This site on a histidine phosphatase family protein from the Terrabacteria group posed a problem of mixed chemistry. An exposed tryptophan offered a broad nonpolar surface, but it lay among loops rich in aspartate and serine, with arginines and a lysine close by. A binder had to cover the ring while accommodating charges of both signs.

Target sequence: MLNLMVMRHGKSDWDAESSDDHSRPLNTRGKQSAERMGVVLRELGLIPELVVSSTALRARSTAELARISGGWDSRLVLDEDLYGASVRETLAVAAHHGGSASRIMLVGHQPTWGMVIAHLTGSHAEMRTATVADIEVHAESWDDVGQSRGALVSLLQARTFMHGTE

Starting nanobody sequence: QVQLQESGGGLVQAGGSLRLSCAASGSTSSINRIGWYRQAPGKEREFVAGIADFGDLEYADSVKGRFTISRDNDTVYLQMNSLKPEDTAVYYCAAIAFTSGNKRRTEVYWGQGTQVTVSS

A model of the two together, with the target as the first chain:
């Protein structure tokens, strides 16, 4: 059994004047929710061994803030293939990095994160910003994740833990 | 290219309501974020409300609880309730769209604006 976690980046600045989406940063609420989810995952015993993040600033910042705030001992790797990835490309990234880890997290973007969950589990999940989904993949190796199915174990929405901090 | 056409502006008394519409046409599948800005005379243009990143909603603090943004296909609506004189402005629809298939570079497209006037 392998656990594939997918986390959507935190809330970003609304910035009509920038021409570069890749560098669009988290807003204050996005930083706070990333930090809170880092602590929540530690408290629930759901710390990944490896985090692979999209190179987009908002995704990388989410991963870094969650890891620091939660005190995770996870390795953190950036992979540009997660920026604008398809489901197939996302699962290929998991297969490439997963190695001997039993629990990994990918940090990235909608709509793909919702589509990955649907592909692996058949479930429809609301992947709001900073949401974490934990998927139990029925495979013995990350090399097989692209041909495997799984079960959605949990869906953790940041707003449940934020108490109207917005 | 994206074209935006606003409608629904007008004169209303304080406490009243208006509903703005923004019809998008052209390369609408490239739109990443779409929403509303406003500009009062002598002030900078400010964000009001938007729909981003696969349906995420965003509101400026000054309009939370009074304004509701929604979308039906390529038309975006702004329901404005409990209007105040300080809401008086030209309201602009804005769409931020990817310029290429790599979904990295964006451009902003603006409507021509619709006047909202709230009298006391």
């Amino acid at each position: 059994m392998l656990n594939l976690m997918v986390m959507r980046h935190g809330k970003s600045d609304w910035d009509a004047e920038s021409s570069d989406d890749h560098s669009r940063p988290l807003n204050t609420r996005g930083k706070q929710s990333a930090e809170r989810m880092g602590v929540v995952l530690r408290e629930l015993g759901l710390i990944p061994e490896l985090v692979v993040s999209s190179t987009a600033l908002r995704a990388r910042s989410t991963a870094e803030l969650a890891r620091i705030s939660g005190g995770w001992d996870s390795r953190l790797v950036l992979d540009e293939d997660l920026y604008g990835a398809s489901v197939r490309e996302t699962l290929a990234v998991a297969a490439h990095h997963g190695g001997s880890a039993s629990r990994i997290m990918l940090v990235g973007h909608q709509p793909t994160w919702g589509m990955v969950i649907a592909h692996l589990t058949g479930s429809h999940a609301e992947m709001r910003t900073a949401t974490v989904a934990d998927i139990e993949v029925h495979a013995e190796s990350w090399d097989d994740v692209g041909q495997s199915r799984g079960a959605l174990v949990s869906l953790l929405q940041a707003r449940t833990f934020m108490h109207g901090t917005e | 290219q994206v074209q935006l056409q606003e409608s629904g502006g007008g004169l209303v008394q304080a406490g009243g309501s208006l509903r703005l519409s923004c019809a998008a046409s052209g390369s609408t599948s490239s739109i990443n974020r779409i929403g509303w800005y406003r500009q009062a005379p002598g002030k900078e243009r400010e964000f009001v409300a938007g729909i981003a990143d696969f349906g995420d909603l965003e509101y400026a603090d000054s309009v939370k609880g009074r304004f509701t943004i929604s979308r039906d296909n390529d038309t975006v609506y702004l329901q404005m309730n409990s209007l105040k004189p300080e809401d008086t402005a030209v309201y602009y629809c804005a769409a931020i769209a990817f310029t290429s298939g790599n979904k990295r570079r964006t451009e902003v497209y603006w409507g021509q604006g619709t006047q909202v006037t709230v009298s006391s």

Numbering runs sequentially along each chain, not by an antibody scheme. All structures and effects on binding were computed by structure prediction, not measured. Each design was made from the best so far, called the template. Replaced residues are the binder's, and the partners they touched are the target's.

## Design 1: positions 104 and 106

Arg104 to Leu was combined with Thr106 to Ser in CDR3. Arg104 had touched Asp21, His22 and Tyr83, and Thr106 had hydrogen-bonded to the backbone of Ser18 and Ser19. The swap left a far weaker predicted binder, with no reliable placement on the target. The grip on these loops may have loosened, but neither replacement could be singled out.

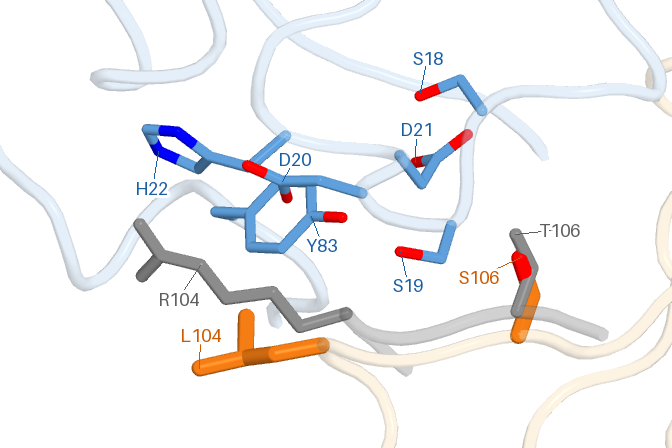
Arg104 to Leu and Thr106 to Ser laid onto the template's pose near target Ser19, Asp21 and His22, with old side chains gray, new ones orange and target residues blue. The close-ups each come from a single predicted structure, whose polar contacts are dashed; the discussion ignores those that don't recur across predictions.

## Design 2: positions 34 and 56

Ile34 to Ser in CDR1 accompanied Asp56 to Leu in CDR2. Ile34 had grazed Trp14, and Asp56 had formed a salt bridge with Arg8. According to the prediction, this variant bound far worse than the template, and its position was uncertain. Leucine cannot pair with arginine, though serine might also have unsettled the nanobody's core.

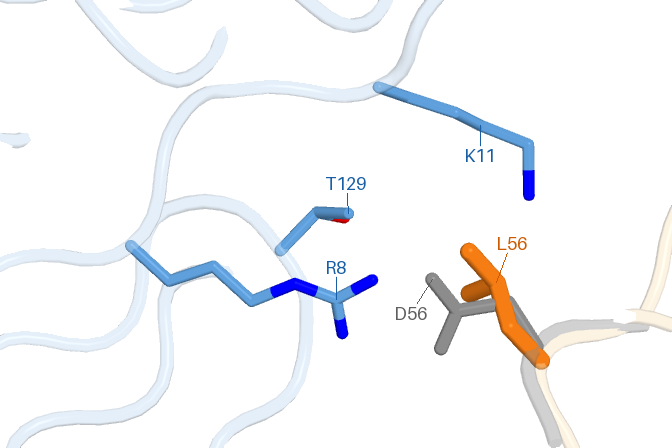
Asp56 to Leu laid onto the template's pose near target Arg8, Lys11 and Thr129.

## Design 3: positions 52 and 54

Ala52 to Ile and Phe54 to Tyr both lay in CDR2. Ala52 had rested against Trp14, and Phe54 against Gln110 and Pro111. The pair outperformed the template in the prediction and was carried forward.

Ile52 reached Asp13 as well as Trp14, while Tyr54 kept the old ring's partners. The binder's Glu58 traded its salt bridge with Lys11 for a hydrogen bond to the Trp14 backbone. Fuller packing plausibly outweighed new encounters between acidic side chains, although the credit belonged to the pair.

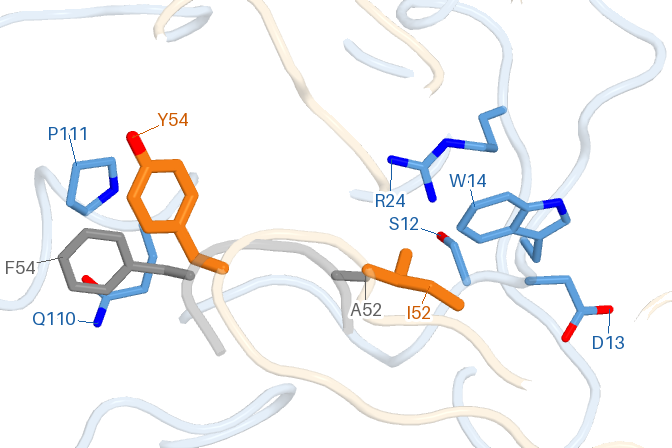
Ala52 to Ile and Phe54 to Tyr with target Asp13, Trp14, Gln110 and Pro111.

## Design 4: position 52

Ile52 to Asp put a charge where isoleucine had touched Asp13 and Trp14. With this replacement applied, predicted binding went down. Asp52 formed a salt bridge with Arg8, but both it and the binder's Tyr37 lost their packing against Trp14. The new polar contacts apparently did not repay the lost cover over the ring.

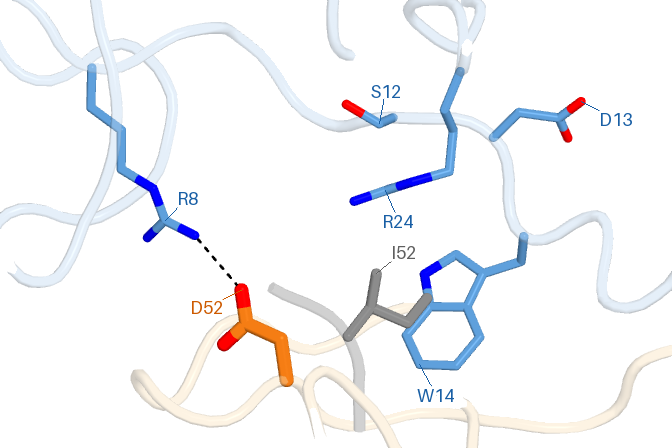
Ile52 to Asp with target Arg8, Asp13 and Trp14.

## Design 5: position 103

Lys103 to Arg altered a CDR3 residue that hydrogen-bonded to Tyr83 and Gly84. Modelled binding was essentially untouched, and the template was kept. Arginine preserved those bonds and added light packing against Gly84, so the two long cations seemed interchangeable.

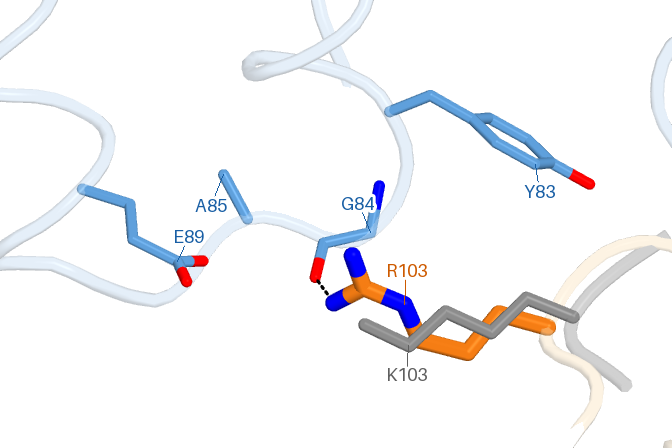
Lys103 to Arg with target Tyr83 and Gly84.

## Design 6: position 108

Val108 to Gln changed a CDR3 residue that only brushed Ala16. The swap left an equally good predicted binder and was not retained. Glutamine skimmed Trp14 and Ala16, probably too lightly to matter.

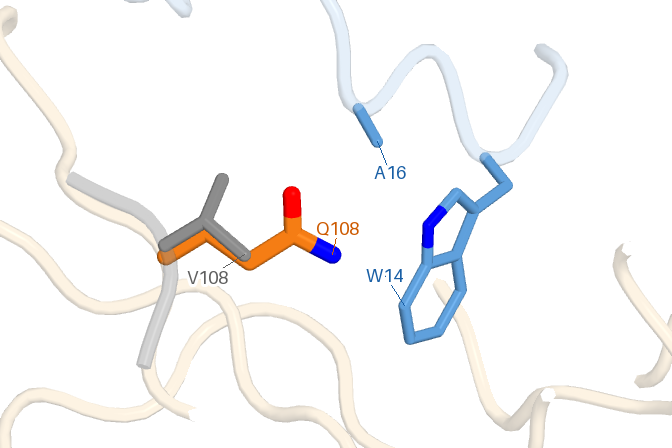
Val108 to Gln with target Trp14 and Ala16.

## Design 7: position 35

Gly35 to Val added a branched side chain where glycine had just met Trp14. The variant was predicted to bind far worse than the template, and no dependable complex emerged. Valine likely occupied space that the tryptophan needed.

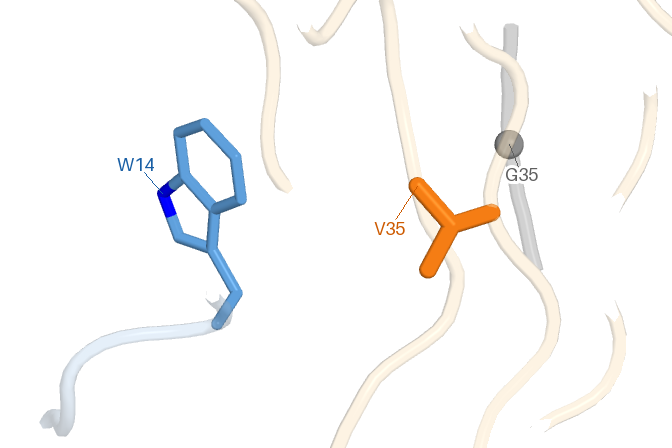
Gly35 to Val with target Trp14.

## Design 8: position 104

Arg104 to Ser shortened a residue that lay against His22 and Tyr83 and shared a backbone hydrogen bond with Asp21. In computed binding it matched the template, which was kept. Serine held these contacts and added a hydrogen bond to Asp20. The arginine's charge therefore appeared dispensable.

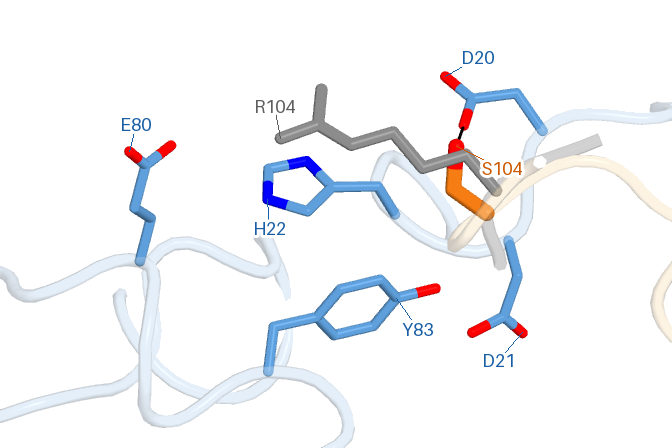
Arg104 to Ser with target Asp20, Asp21, His22 and Tyr83.

## Design 9: positions 56 and 98

Asp56 to Leu was paired with Phe98 to Ala in CDR3. Asp56 had bridged to Arg8, and Phe98 had leaned on Asp21. With both applied, predicted binding fell steeply, and the binder could not be placed with confidence. This echoed design 2 and suggested a need for the acid, but the missing phenyl ring was also a possible cause.

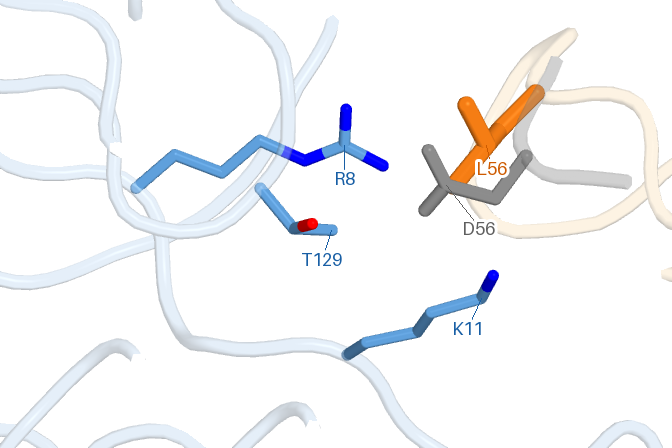
Asp56 to Leu with target Arg8, Lys11 and Thr129.

## Design 10: position 55

Gly55 to Asp added an acid at a CDR2 position with no consistent target contact. Modelled binding was greatly improved, and this design became the template.

Asp55 took over the salt bridge with Arg8, and the binder's Asp56 shifted to Lys11. With its Asp53 already facing Arg24, the loop now offered a separate carboxylate to each of these cations. That fuller charge pairing probably explained the gain, despite some lost hydrogen bonds elsewhere.

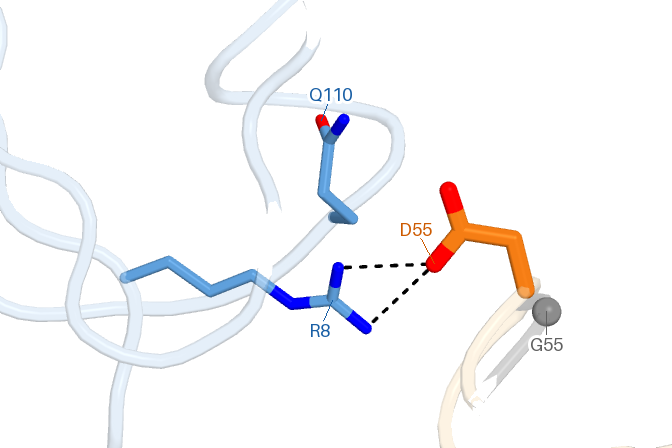
Gly55 to Asp with target Arg8 and Gln110.

## Design 11: position 104

Arg104 to Phe placed a ring where arginine had touched His22 and bonded, backbone to backbone, with Asp21. The swap gave an equally good predicted binder, so arginine stayed. Phenylalanine kept both contacts and also reached Glu80 and Tyr83. Since serine had been tolerated too, the backbone seemed to matter more here than the side chain.

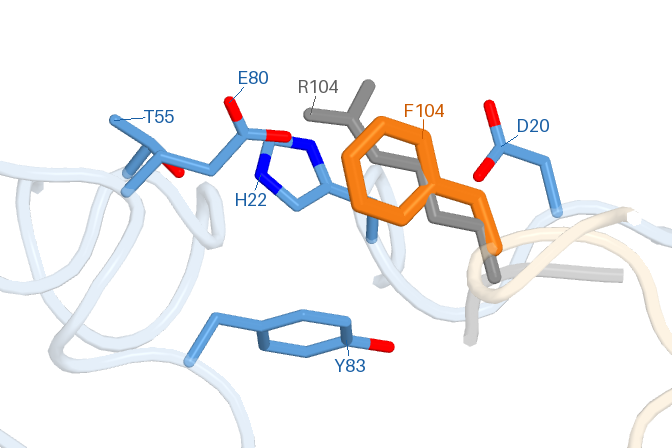
Arg104 to Phe with target His22, Glu80 and Tyr83.

## Design 12: positions 34 and 106

Ile34 to Tyr came with Thr106 to Tyr. Ile34 had lain at the edge of Trp14, and Thr106 had shared a backbone hydrogen bond with Ser19. According to the prediction, the variant bound far worse than the template, with no trustworthy binding arrangement. Either ring might have caused crowding, within the nanobody or against the target loop.

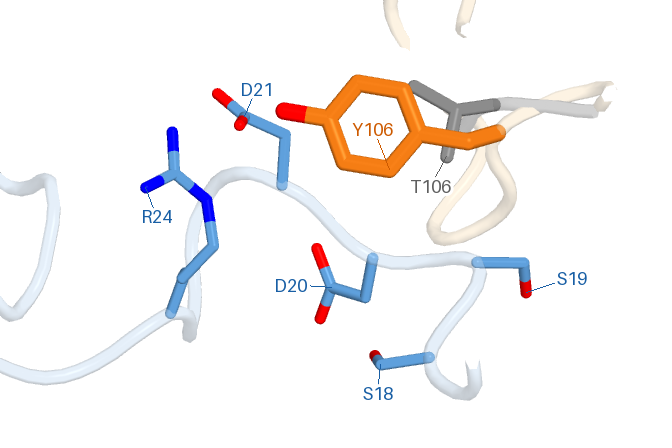
Thr106 to Tyr laid onto the template's pose near target Ser18, Ser19 and Asp21.

## Design 13: positions 105 and 106

Arg105 to Leu was joined by Thr106 to Gln. Arg105 had faintly touched Ser19 and Asp20, and Thr106 had bonded to the Ser19 backbone. The pair underperformed the template in the prediction.

Gln106 kept that bond and added contacts with Ser18 and Asp21, while Leu105 only grazed Ser19. These contacts did not explain the decline, though removing a positive charge near Asp20 may have contributed.

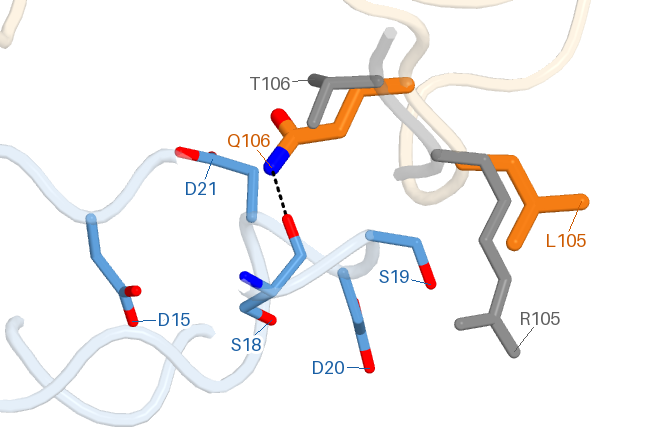
Arg105 to Leu and Thr106 to Gln with target Ser18, Ser19, Asp20 and Asp21.

## Design 14: position 50

Gly50 to Phe introduced a ring in CDR2 where glycine had lightly touched Trp14. Once it was applied, predicted binding dropped sharply, and the model found no convincing complex. As at position 35, the absence of a side chain probably made room for the tryptophan.

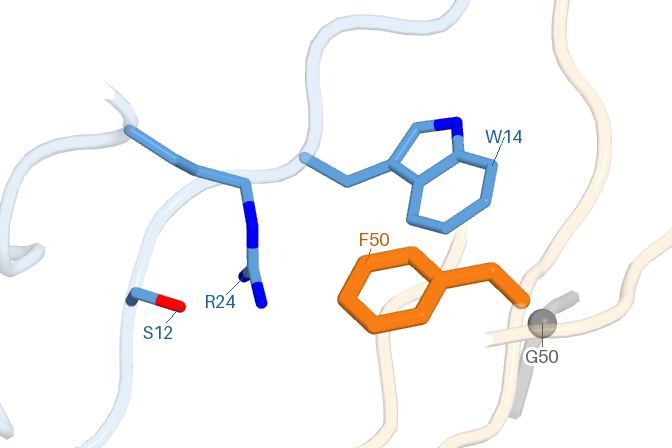
Gly50 to Phe with target Ser12, Trp14 and Arg24.

## Design 15: positions 52 and 106

Ile52 to Ala, a reversion, was combined with Thr106 to Ser. Ile52 had covered Asp13 and Trp14, and Thr106 had held the Ser19 backbone. Modelled binding was severely compromised.

Ala52 no longer reached Asp13, although Ser106 kept its backbone bond. The binder's Glu58 lost its hydrogen bond to Trp14, and its Arg104 lost the one to Asp21. Trimming both side chains may have slackened the fit, but their shares could not be separated.

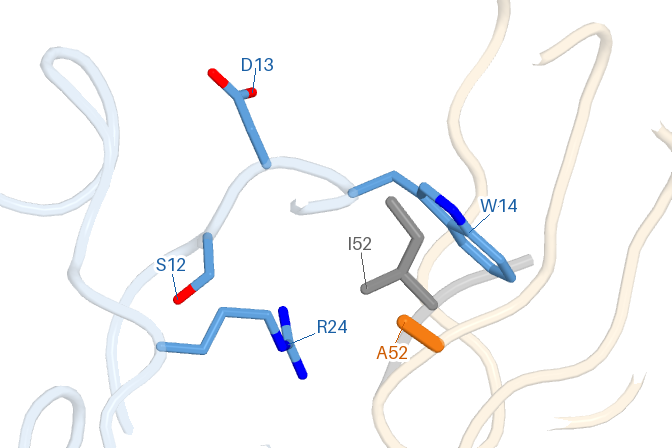
Ile52 to Ala with target Asp13 and Trp14.

## Design 16: position 94

Ala94 to Leu enlarged a residue at the base of CDR3 that had scarcely reached Trp14. The swap left a weaker predicted binder. Leu94 pressed against Trp14, but the binder's Arg33 lost its salt bridge with Asp21, and its Glu58 lost the bond to the Trp14 backbone. The added bulk probably nudged the target loop out of position.

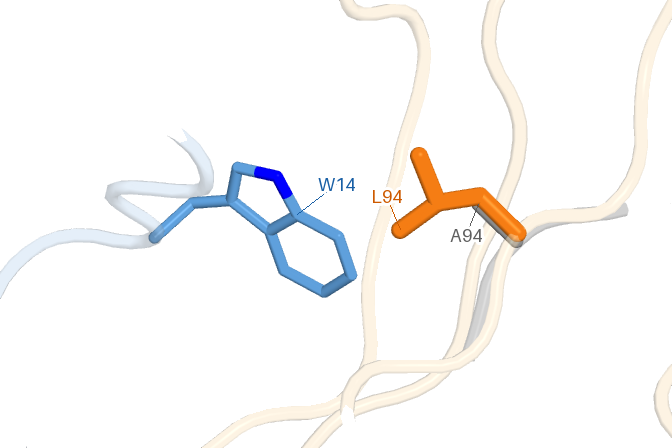
Ala94 to Leu with target Trp14.

## What the predictions favored

Design 10 was the best overall, carrying Ala52 to Ile, Phe54 to Tyr and Gly55 to Asp. It was predicted to bind far better than the starting nanobody, through a confidently modelled interface.

Final sequence: QVQLQESGGGLVQAGGSLRLSCAASGSTSSINRIGWYRQAPGKEREFVAGIIDYDDLEYADSVKGRFTISRDNDTVYLQMNSLKPEDTAVYYCAAIAFTSGNKRRTEVYWGQGTQVTVSS

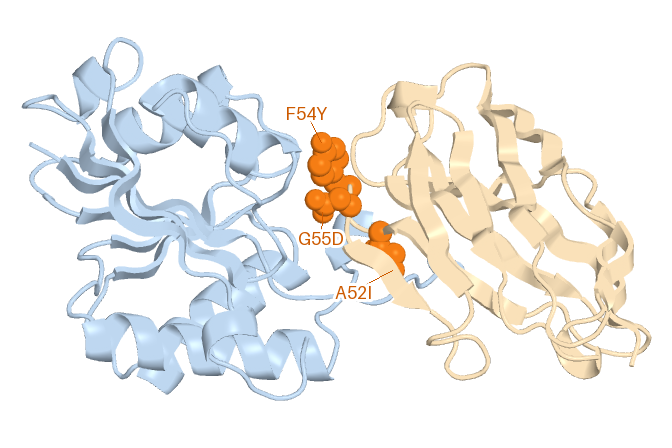
The final complex, with the target pale blue, the binder pale orange and side chains that differ from the start as orange spheres.

The predictions favored a fitted pocket for the target's Trp14, lined by the binder's Arg33, Tyr37, Phe47, Ile52 and Ile96. Position 52 suited a branched nonpolar side chain, while Gly35, Gly50 and Ala94 were best left small.

They also favored an acidic CDR2, with Asp53 meeting the target's Arg24 and Arg58, Asp55 meeting Arg8, and Asp56 meeting Lys11. An aromatic residue at 54 covered the target's Gln110 and Pro111, and the binder's Arg33 and Phe98 engaged Asp21.

CDR3 held on largely through backbone hydrogen bonds, and positions 103, 104 and 108 tolerated the single replacements tried, without predicted gain. Every design that altered Ile34, Asp56 or Thr106 fared worse, so keeping them was the safer course, although none was changed alone. The clearest things to avoid were a charge at position 52 and added bulk in the space around the target's Trp14.